User: The target is toxin YoeB from Streptomyces coelicolor.

Target sequence: MRITFTSHGWEDYVHWAESDRKVTKRINRLIADIARDPFKGVGKPEPLKGDLSGYWSRRIDDTHRLVYKPTDDQLVIVQARYHY

Starting nanobody, with both chains numbered sequentially: ELQLVESGGGLVQAGGSLTVSCAASGRGFSTAYLAWSRQAPGKERELVAGIDDDGETNYADTVKGRFTISRDNAKNTLYLQMNSLKPEDTAMYYCAAMVIYYEDNDDGDLYWGQGTQVTVSG

Backbone model:
Amino acid sequence: MRITFTSHGWEDYVHWAESDRKVTKRINRLIADIARDPFKGVGKPEPLKGDLSGYWSRRIDDTHRLVYKPTDDQLVIVQARYHY
Amino acid sequence: ELQLVESGGGLVQAGGSLTVSCAASGRGFSTAYLAWSRQAPGKERELVAGIDDDGETNYADTVKGRFTISRDNAKNTLYLQMNSLKPEDTAMYYCAAMVIYYEDNDDGDLYWGQGTQVTVSG
């Protein structure tokens, strides 16, 4: 599955890559697991609702969520910091 | 390990065109998500354009229709063609690669080049 980022998702990812290696490794692990199965796995995958229908989340830690949209041909990372 | 080196930056008049390039060495280029990011003085680094390993592209709204990202996996090279340049495009342009090693402990890395300066006067 191909991985891409929105501008917001990229900014969040870069924030972690520059400030916290442990969080970055967690995010990389989540992304790799999502690429294997977008709907099952680590981080308590949850489908989002309402205006975020079609998006999913996985838990980075108590505060932060990885928000993504799986499509037929891409995994789009839209957020990796804070709660949605 | 992946090493990235940008080139092609310079001074250009507003309305002009410029191509910047990023040469990669090491492993992981052909399967990476590749990106151009830029940083203007006093601002945070922002995504300009991205391209996945299948060649699908995405662009920041501020550059859509003016910039074209492309990759040549045979030459391990990433390109950014910049047309209709504006003074607001003045920045250090960085090549980036996000590599995930799916087989090996679900690990990965973000690699950056050192940047190439693009200055748009006019």
């Amino acid at each position: 599955m191909r991985i891409t980022f929105t501008s917001h998702g990229w900014e969040d990812y870069v924030h972690w890559a520059e400030s916290d290696r442990k969080v970055t490794k967690r995010i990389n692990r989540l992304i790799a697991d999502i690429a294997r199965d977008p709907f099952k796995g680590v981080g308590k995958p949850e489908p989002l609702k309402g205006d975020l229908s079609g998006y999913w989340s996985r838990r980075i830690d108590d505060t932060h969520r990885l928000v993504y949209k799986p499509t037929d041909d891409q995994l789009v990372i839209v957020q990796a910091r804070y709660h949605y | 390990e992946l090493q990235l080196v940008e080139s092609g930056g310079g001074l250009v008049q507003a309305g002009g065109s410029l191509t910047v390039s990023c040469a990669a060495s090491g492993r992981g280029f052909s399967t990476a998500y590749l990106a151009w990011s830029r940083q203007a003085p006093g601002k945070e680094r922002e995504l300009v354009a991205g391209i996945d390993d299948d060649g699908e592209t995405n662009y920041a709204d501020t550059v859509k229709g003016r910039f074209t990202i492309s990759r040549d996996n045979a030459k391990n090279t990433l390109y950014l063609q910049m047309n209709s340049l504006k003074p607001e495009d003045t920045a250090m342009y960085y090549c980036a690669a996000m590599v995930i090693y799916y087989e090996d402990n679900d690990d990965g890395d973000l690699y950056w080049g050192q940047g190439t300066q693009v200055t748009v006067s006019g």

Model: Every structure and outcome here is a computed prediction, with no experimental confirmation.

User: Should D52Q+D53E be avoided?

Model: Yes, predicted binding drops, so the starting design stays. Both CDR2 aspartates originally rest against target R2, and D52 also forms a salt bridge with it and a hydrogen bond to target Q74. The edits lengthen both side chains and remove the charge at 52, which may spoil that fit, but the variant's placement is too uncertain to tell.

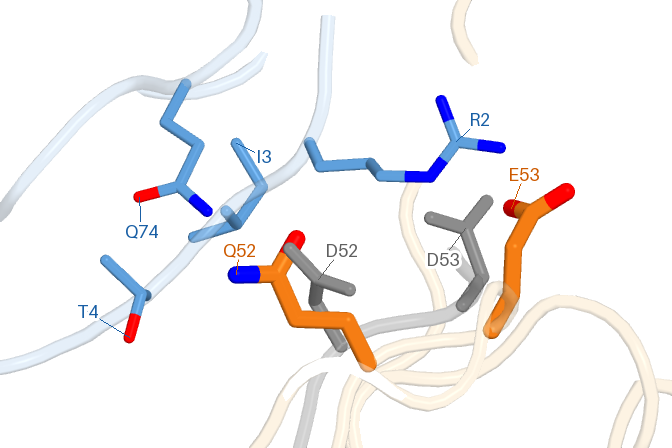
D52Q+D53E beside target R2, I3, T4 and Q74, with old side chains gray, new ones orange and target residues blue. Each close-up shows one of several predicted models, with close polar atoms joined by dashes; the text follows the consensus of the predictions, so the two can differ.

User: If we introduced A35Y+I100T+D106W, should we expect the binder to improve?

Model: No, expect a steep decline from the starting design. Beforehand, A35 in CDR1 sits against target W10, while in CDR3, I100 lies on target N28, I31 and A32, and D106 grazes target R29. The variant has no reliable pose. Tyrosine may crowd the target's tryptophan, or threonine may be too polar for the helix surface, but no single edit can be blamed.

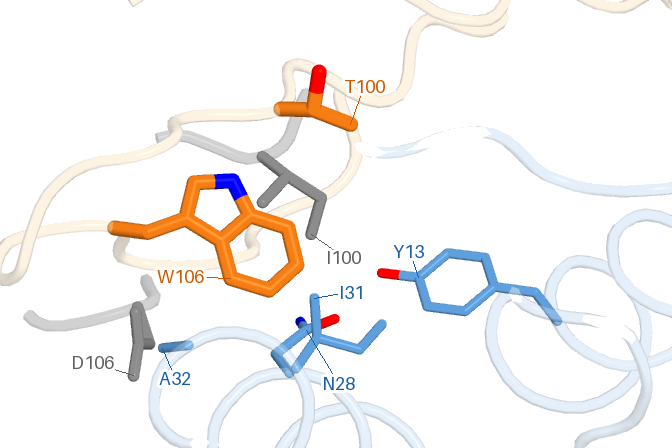
D106W and I100T near target Y13, N28, I31 and A32, with the old binder laid onto the new pose.

User: Could M98F boost the predicted affinity?

Model: No, binding is expected to stay level, and the starting design stands. Methionine at this CDR3 position contacts target F5 and Y13, and the phenylalanine ring reaches target I3 and I31 as well. Other contacts shift: binder Y33 gains a hydrogen bond to the target F5 backbone as binder N58 loses its own, and binder I100 leaves target N28. The gains and losses may cancel.

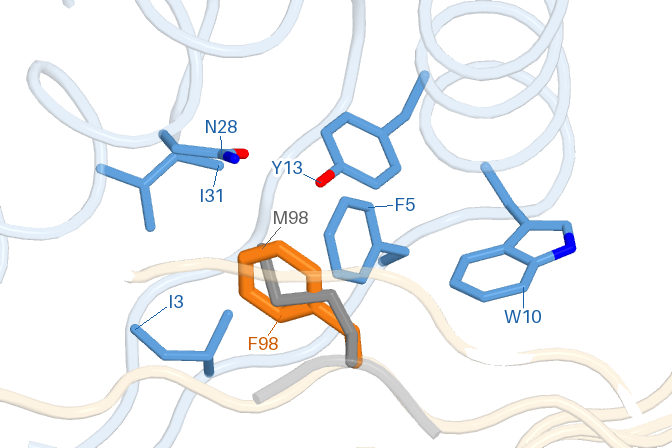
M98F among target I3, F5, W10, Y13, N28 and I31.

User: Should we steer clear of D54G+E56S+M98F?

Model: No, it greatly boosts predicted binding and becomes the best design so far. Binder F98 covers the same hydrophobic patch as it does alone. In CDR2, D54 and E56 give up their salt bridges to target R2, leaving G54 just brushing that arginine. S56 only skims target Q74, to which E56 was hydrogen bonded.

Since M98F alone is neutral, the CDR2 edits seem to matter, by themselves or together with it. E56 sat near the negative target D73, so relief of repulsion may outweigh the lost bonds.

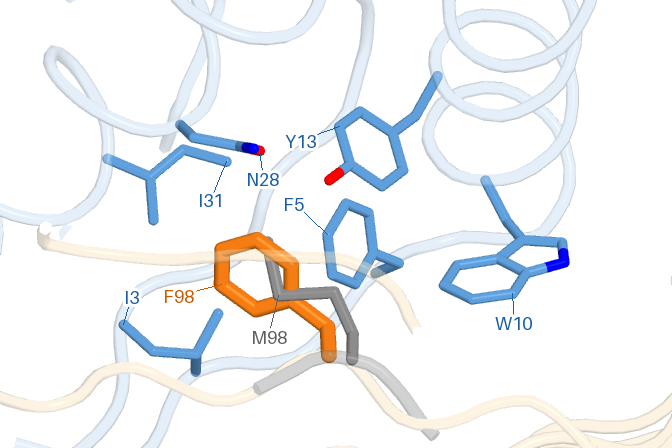
M98F with target I3, F5, W10, Y13, N28 and I31 around it.

User: If we added D53S+G108A to that design, should we expect an improvement?

Model: Yes, improvement is expected, and both edits carry forward. In CDR3, A108 keeps the glycine's backbone hydrogen bond to target N28 and now also nestles against that residue. In CDR2, S53 has only marginal contact with target R2, where the aspartate sat closely. Alanine's methyl may fill a small gap or steady the loop, though the edits' effects cannot be separated.

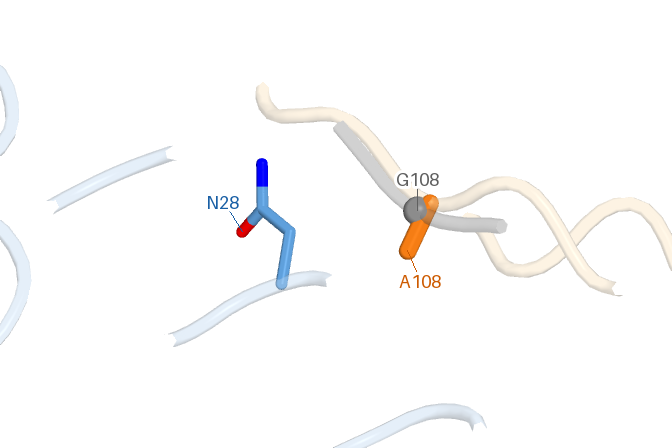
G108A next to target N28.

User: Could Y33H+D52N+S53N strengthen the modelled binding?

Model: No, it is predicted to fall far below the best design so far. In CDR1, Y33 spans target I3, T4, F5 and W10 and hydrogen bonds to the F5 backbone. Histidine loses the packing on I3 and bonds to that residue's backbone instead. Binder N52 trades the salt bridge with target R2 for a hydrogen bond to target T4, while binder N53 settles against R2. A smaller, more polar ring may suit this largely hydrophobic patch poorly, but the CDR2 edits could contribute.

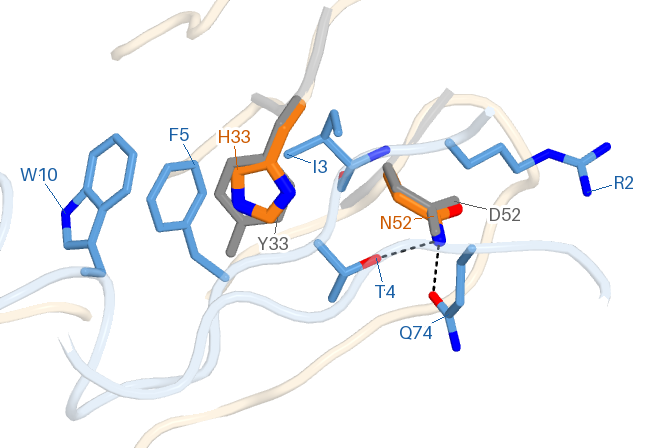
Y33H and D52N beside target R2, I3, T4, F5, W10 and Q74.

User: Should Y33M+I100F+D106Y be avoided?

Model: Yes, computed binding drops, and the edits are set aside. Binder M33 holds target T4 and F5 but loses I3, W10 and the backbone hydrogen bond. Framework S37 also loses its hydrogen bond to target W10. In CDR3, F100 adds target I31, and Y106 meets target R29 where the aspartate had no steady partner. Those additions may not make up for the missing ring at 33.

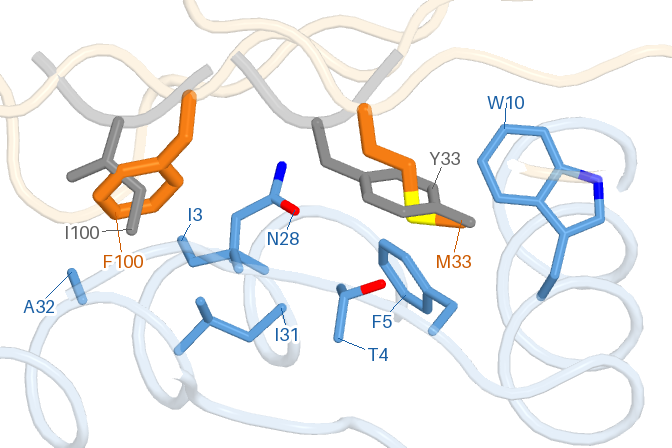
Y33M and I100F with target I3, T4, F5, W10, N28, I31 and A32.

User: With F98M+A108N, should we expect a better binder?

Model: No, expect a decline, so F98 and A108 stay. Methionine retains target F5 and Y13 but no longer reaches I3 or I31. Asparagine keeps the backbone hydrogen bond to target N28 without alanine's snug contact, and binder Y33 loses its bond to target F5. Looser packing is a plausible cause, although M98F was neutral alone, so position 98 need not be responsible.

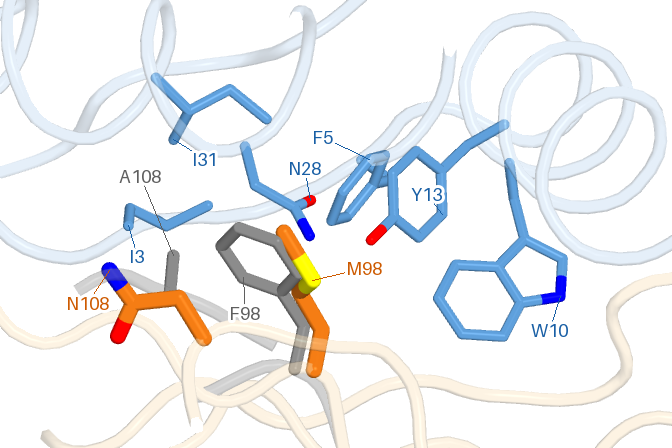
F98M+A108N near target I3, F5, W10, Y13, N28 and I31.

User: Could Y102W+D106Y raise the predicted affinity?

Model: No, it is expected to reduce binding and is not kept. In CDR3, Y102 only grazes target M1 and A35, whereas tryptophan rests on A35. Binder Y106 reaches target R36 from a previously unengaged position. However, binder I100 loses target A32, and binder A108 loses its hydrogen bond to target N28. The bulkier rings may pull the loop away from its existing contacts.

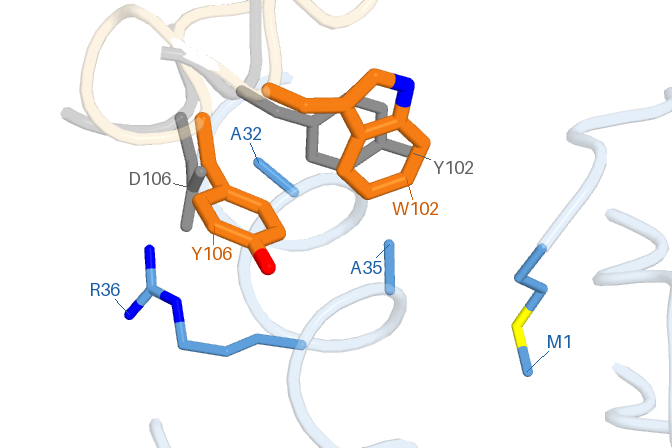
Y102W+D106Y beside target M1, A32, A35 and R36.

User: Is E103G an edit to avoid?

Model: No, it slightly boosts predicted binding and joins the best design so far. The CDR3 glutamate has no lasting contact with the target. Glycine lightly touches target R36, and neighbouring binder Y102 now leans on that arginine. Glycine's flexible backbone may help the loop settle against the end of the target helix.

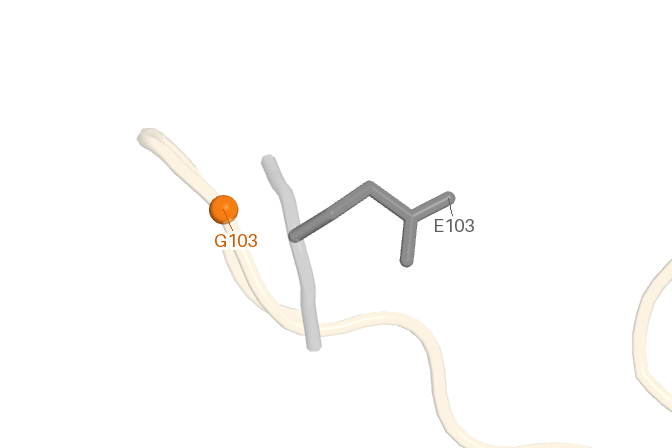
E103G with the old binder laid onto the new pose and no target residue near enough to draw.

User: If we introduced D52N+D106P, should we expect the binder to improve?

Model: No, expect no meaningful change, and both aspartates stay. Binder N52 preserves the contact with target R2 and the hydrogen bond to Q74, and adds a bond to target T4. Binder P106 gives up a salt bridge with target R36 but still lies against it and gains target A32, while binder Y102 slips off R36. Neither negative charge appears essential, at least when these edits come together.

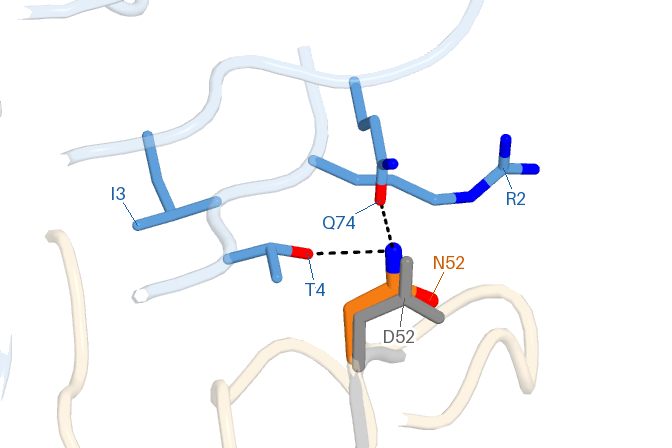
D52N near target R2, I3, T4 and Q74.

User: Could Y33F+Y102F boost the computed affinity?

Model: Yes, a slight gain is predicted, and both edits carry forward. Binder F33 loses tyrosine's hydrogen bond to the target F5 backbone yet still covers target I3, T4, F5 and W10, which suggests that the ring matters more than the hydroxyl. Binder F102 keeps target R36 and adds A35. Either less polar ring could account for the gain.

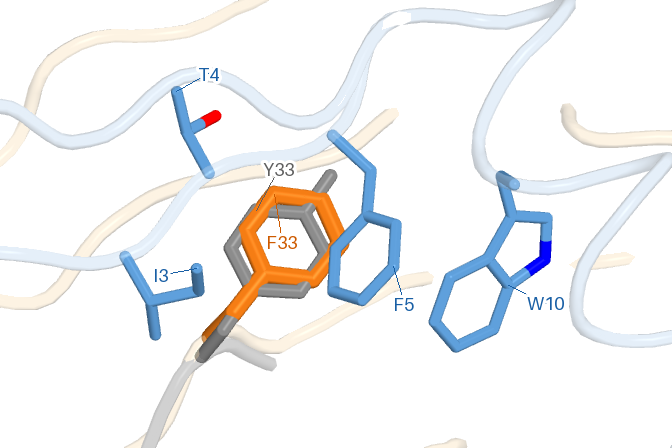
Y33F against target I3, T4, F5 and W10.

User: Should S56G+I100V be avoided?

Model: Not necessarily; it is predicted to be neutral, and the best design so far is unchanged. Binder S56 only skims target R2 and Q74, so glycine has little to lose, though binder D52 also stops packing against R2. V100 meets target I3 and A32 just as isoleucine does, so the smaller hydrophobic side chain seems sufficient.

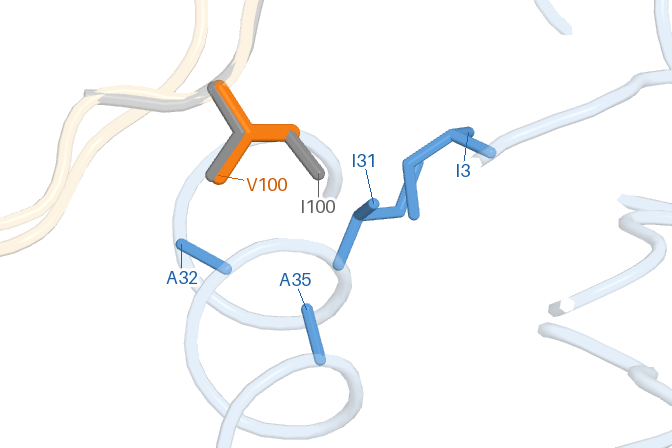
I100V beside target I3, I31, A32 and A35.

User: If we made F102Y+D109L, should we expect an improvement?

Model: No, expect a decline, so neither edit is kept. Either ring at binder position 102 rests on target A35 and R36, and either side chain at CDR3 position 109 hardly reaches target N28. Binder D52 loses its packing against target R2, but that also happens in the neutral S56G+I100V variant. The contacts do not explain this result.

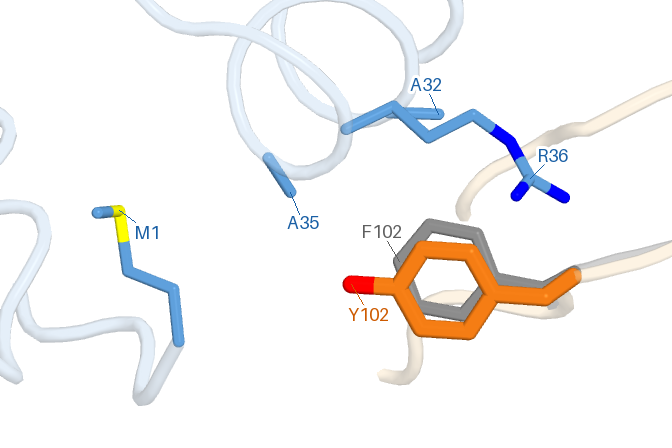
F102Y near target M1, A32, A35 and R36.

User: Which design ranks best overall?

Model: The one carrying Y33F+D53S+D54G+E56S+M98F+Y102F+E103G+G108A. It has a confidently modelled interface and is predicted to bind far better than the start.

Its sequence: ELQLVESGGGLVQAGGSLTVSCAASGRGFSTAFLAWSRQAPGKERELVAGIDSGGSTNYADTVKGRFTISRDNAKNTLYLQMNSLKPEDTAMYYCAAFVIYFGDNDDADLYWGQGTQVTVSG

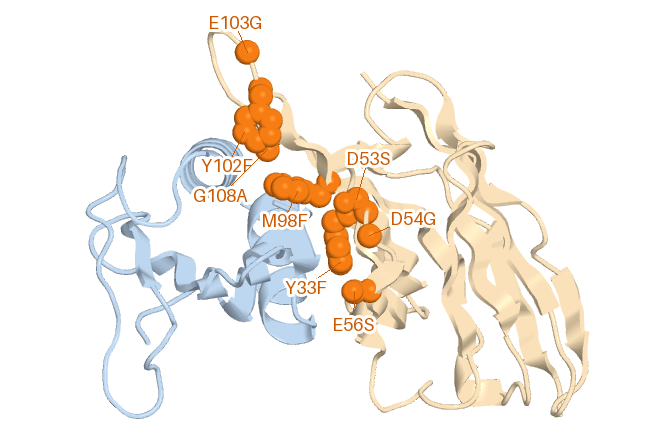
The whole final complex, with the target pale blue, the binder pale orange and side chains that differ from the start as orange spheres.

User: What does this target want from a binder?

Model: The predictions favor hydrophobic cover over target I3, F5, W10, Y13 and I31. Phenylalanines at binder positions 33 and 98 supply it, although F98 brings no gain alone. Binder A35, L47, A96, L110 and W112 surround target W10, and binder S37 hydrogen bonds to it.

Along the target helix from N28 to R36, they favor a CDR3 with alanine at 108, a branched hydrophobic residue at 100, phenylalanine at 102 and glycine at 103. In CDR2, they favor small, uncharged residues at 53, 54 and 56, with a short polar side chain at 52 facing target R2 and Q74.

They disfavor variants with histidine or methionine at 33, large aromatics at 106, asparagine at 108 or leucine at 109, as well as those lengthening 52 and 53 together or combining bulk at 35 with polarity at 100. All of those edits come in groups, so the warnings apply most firmly to the combinations tried.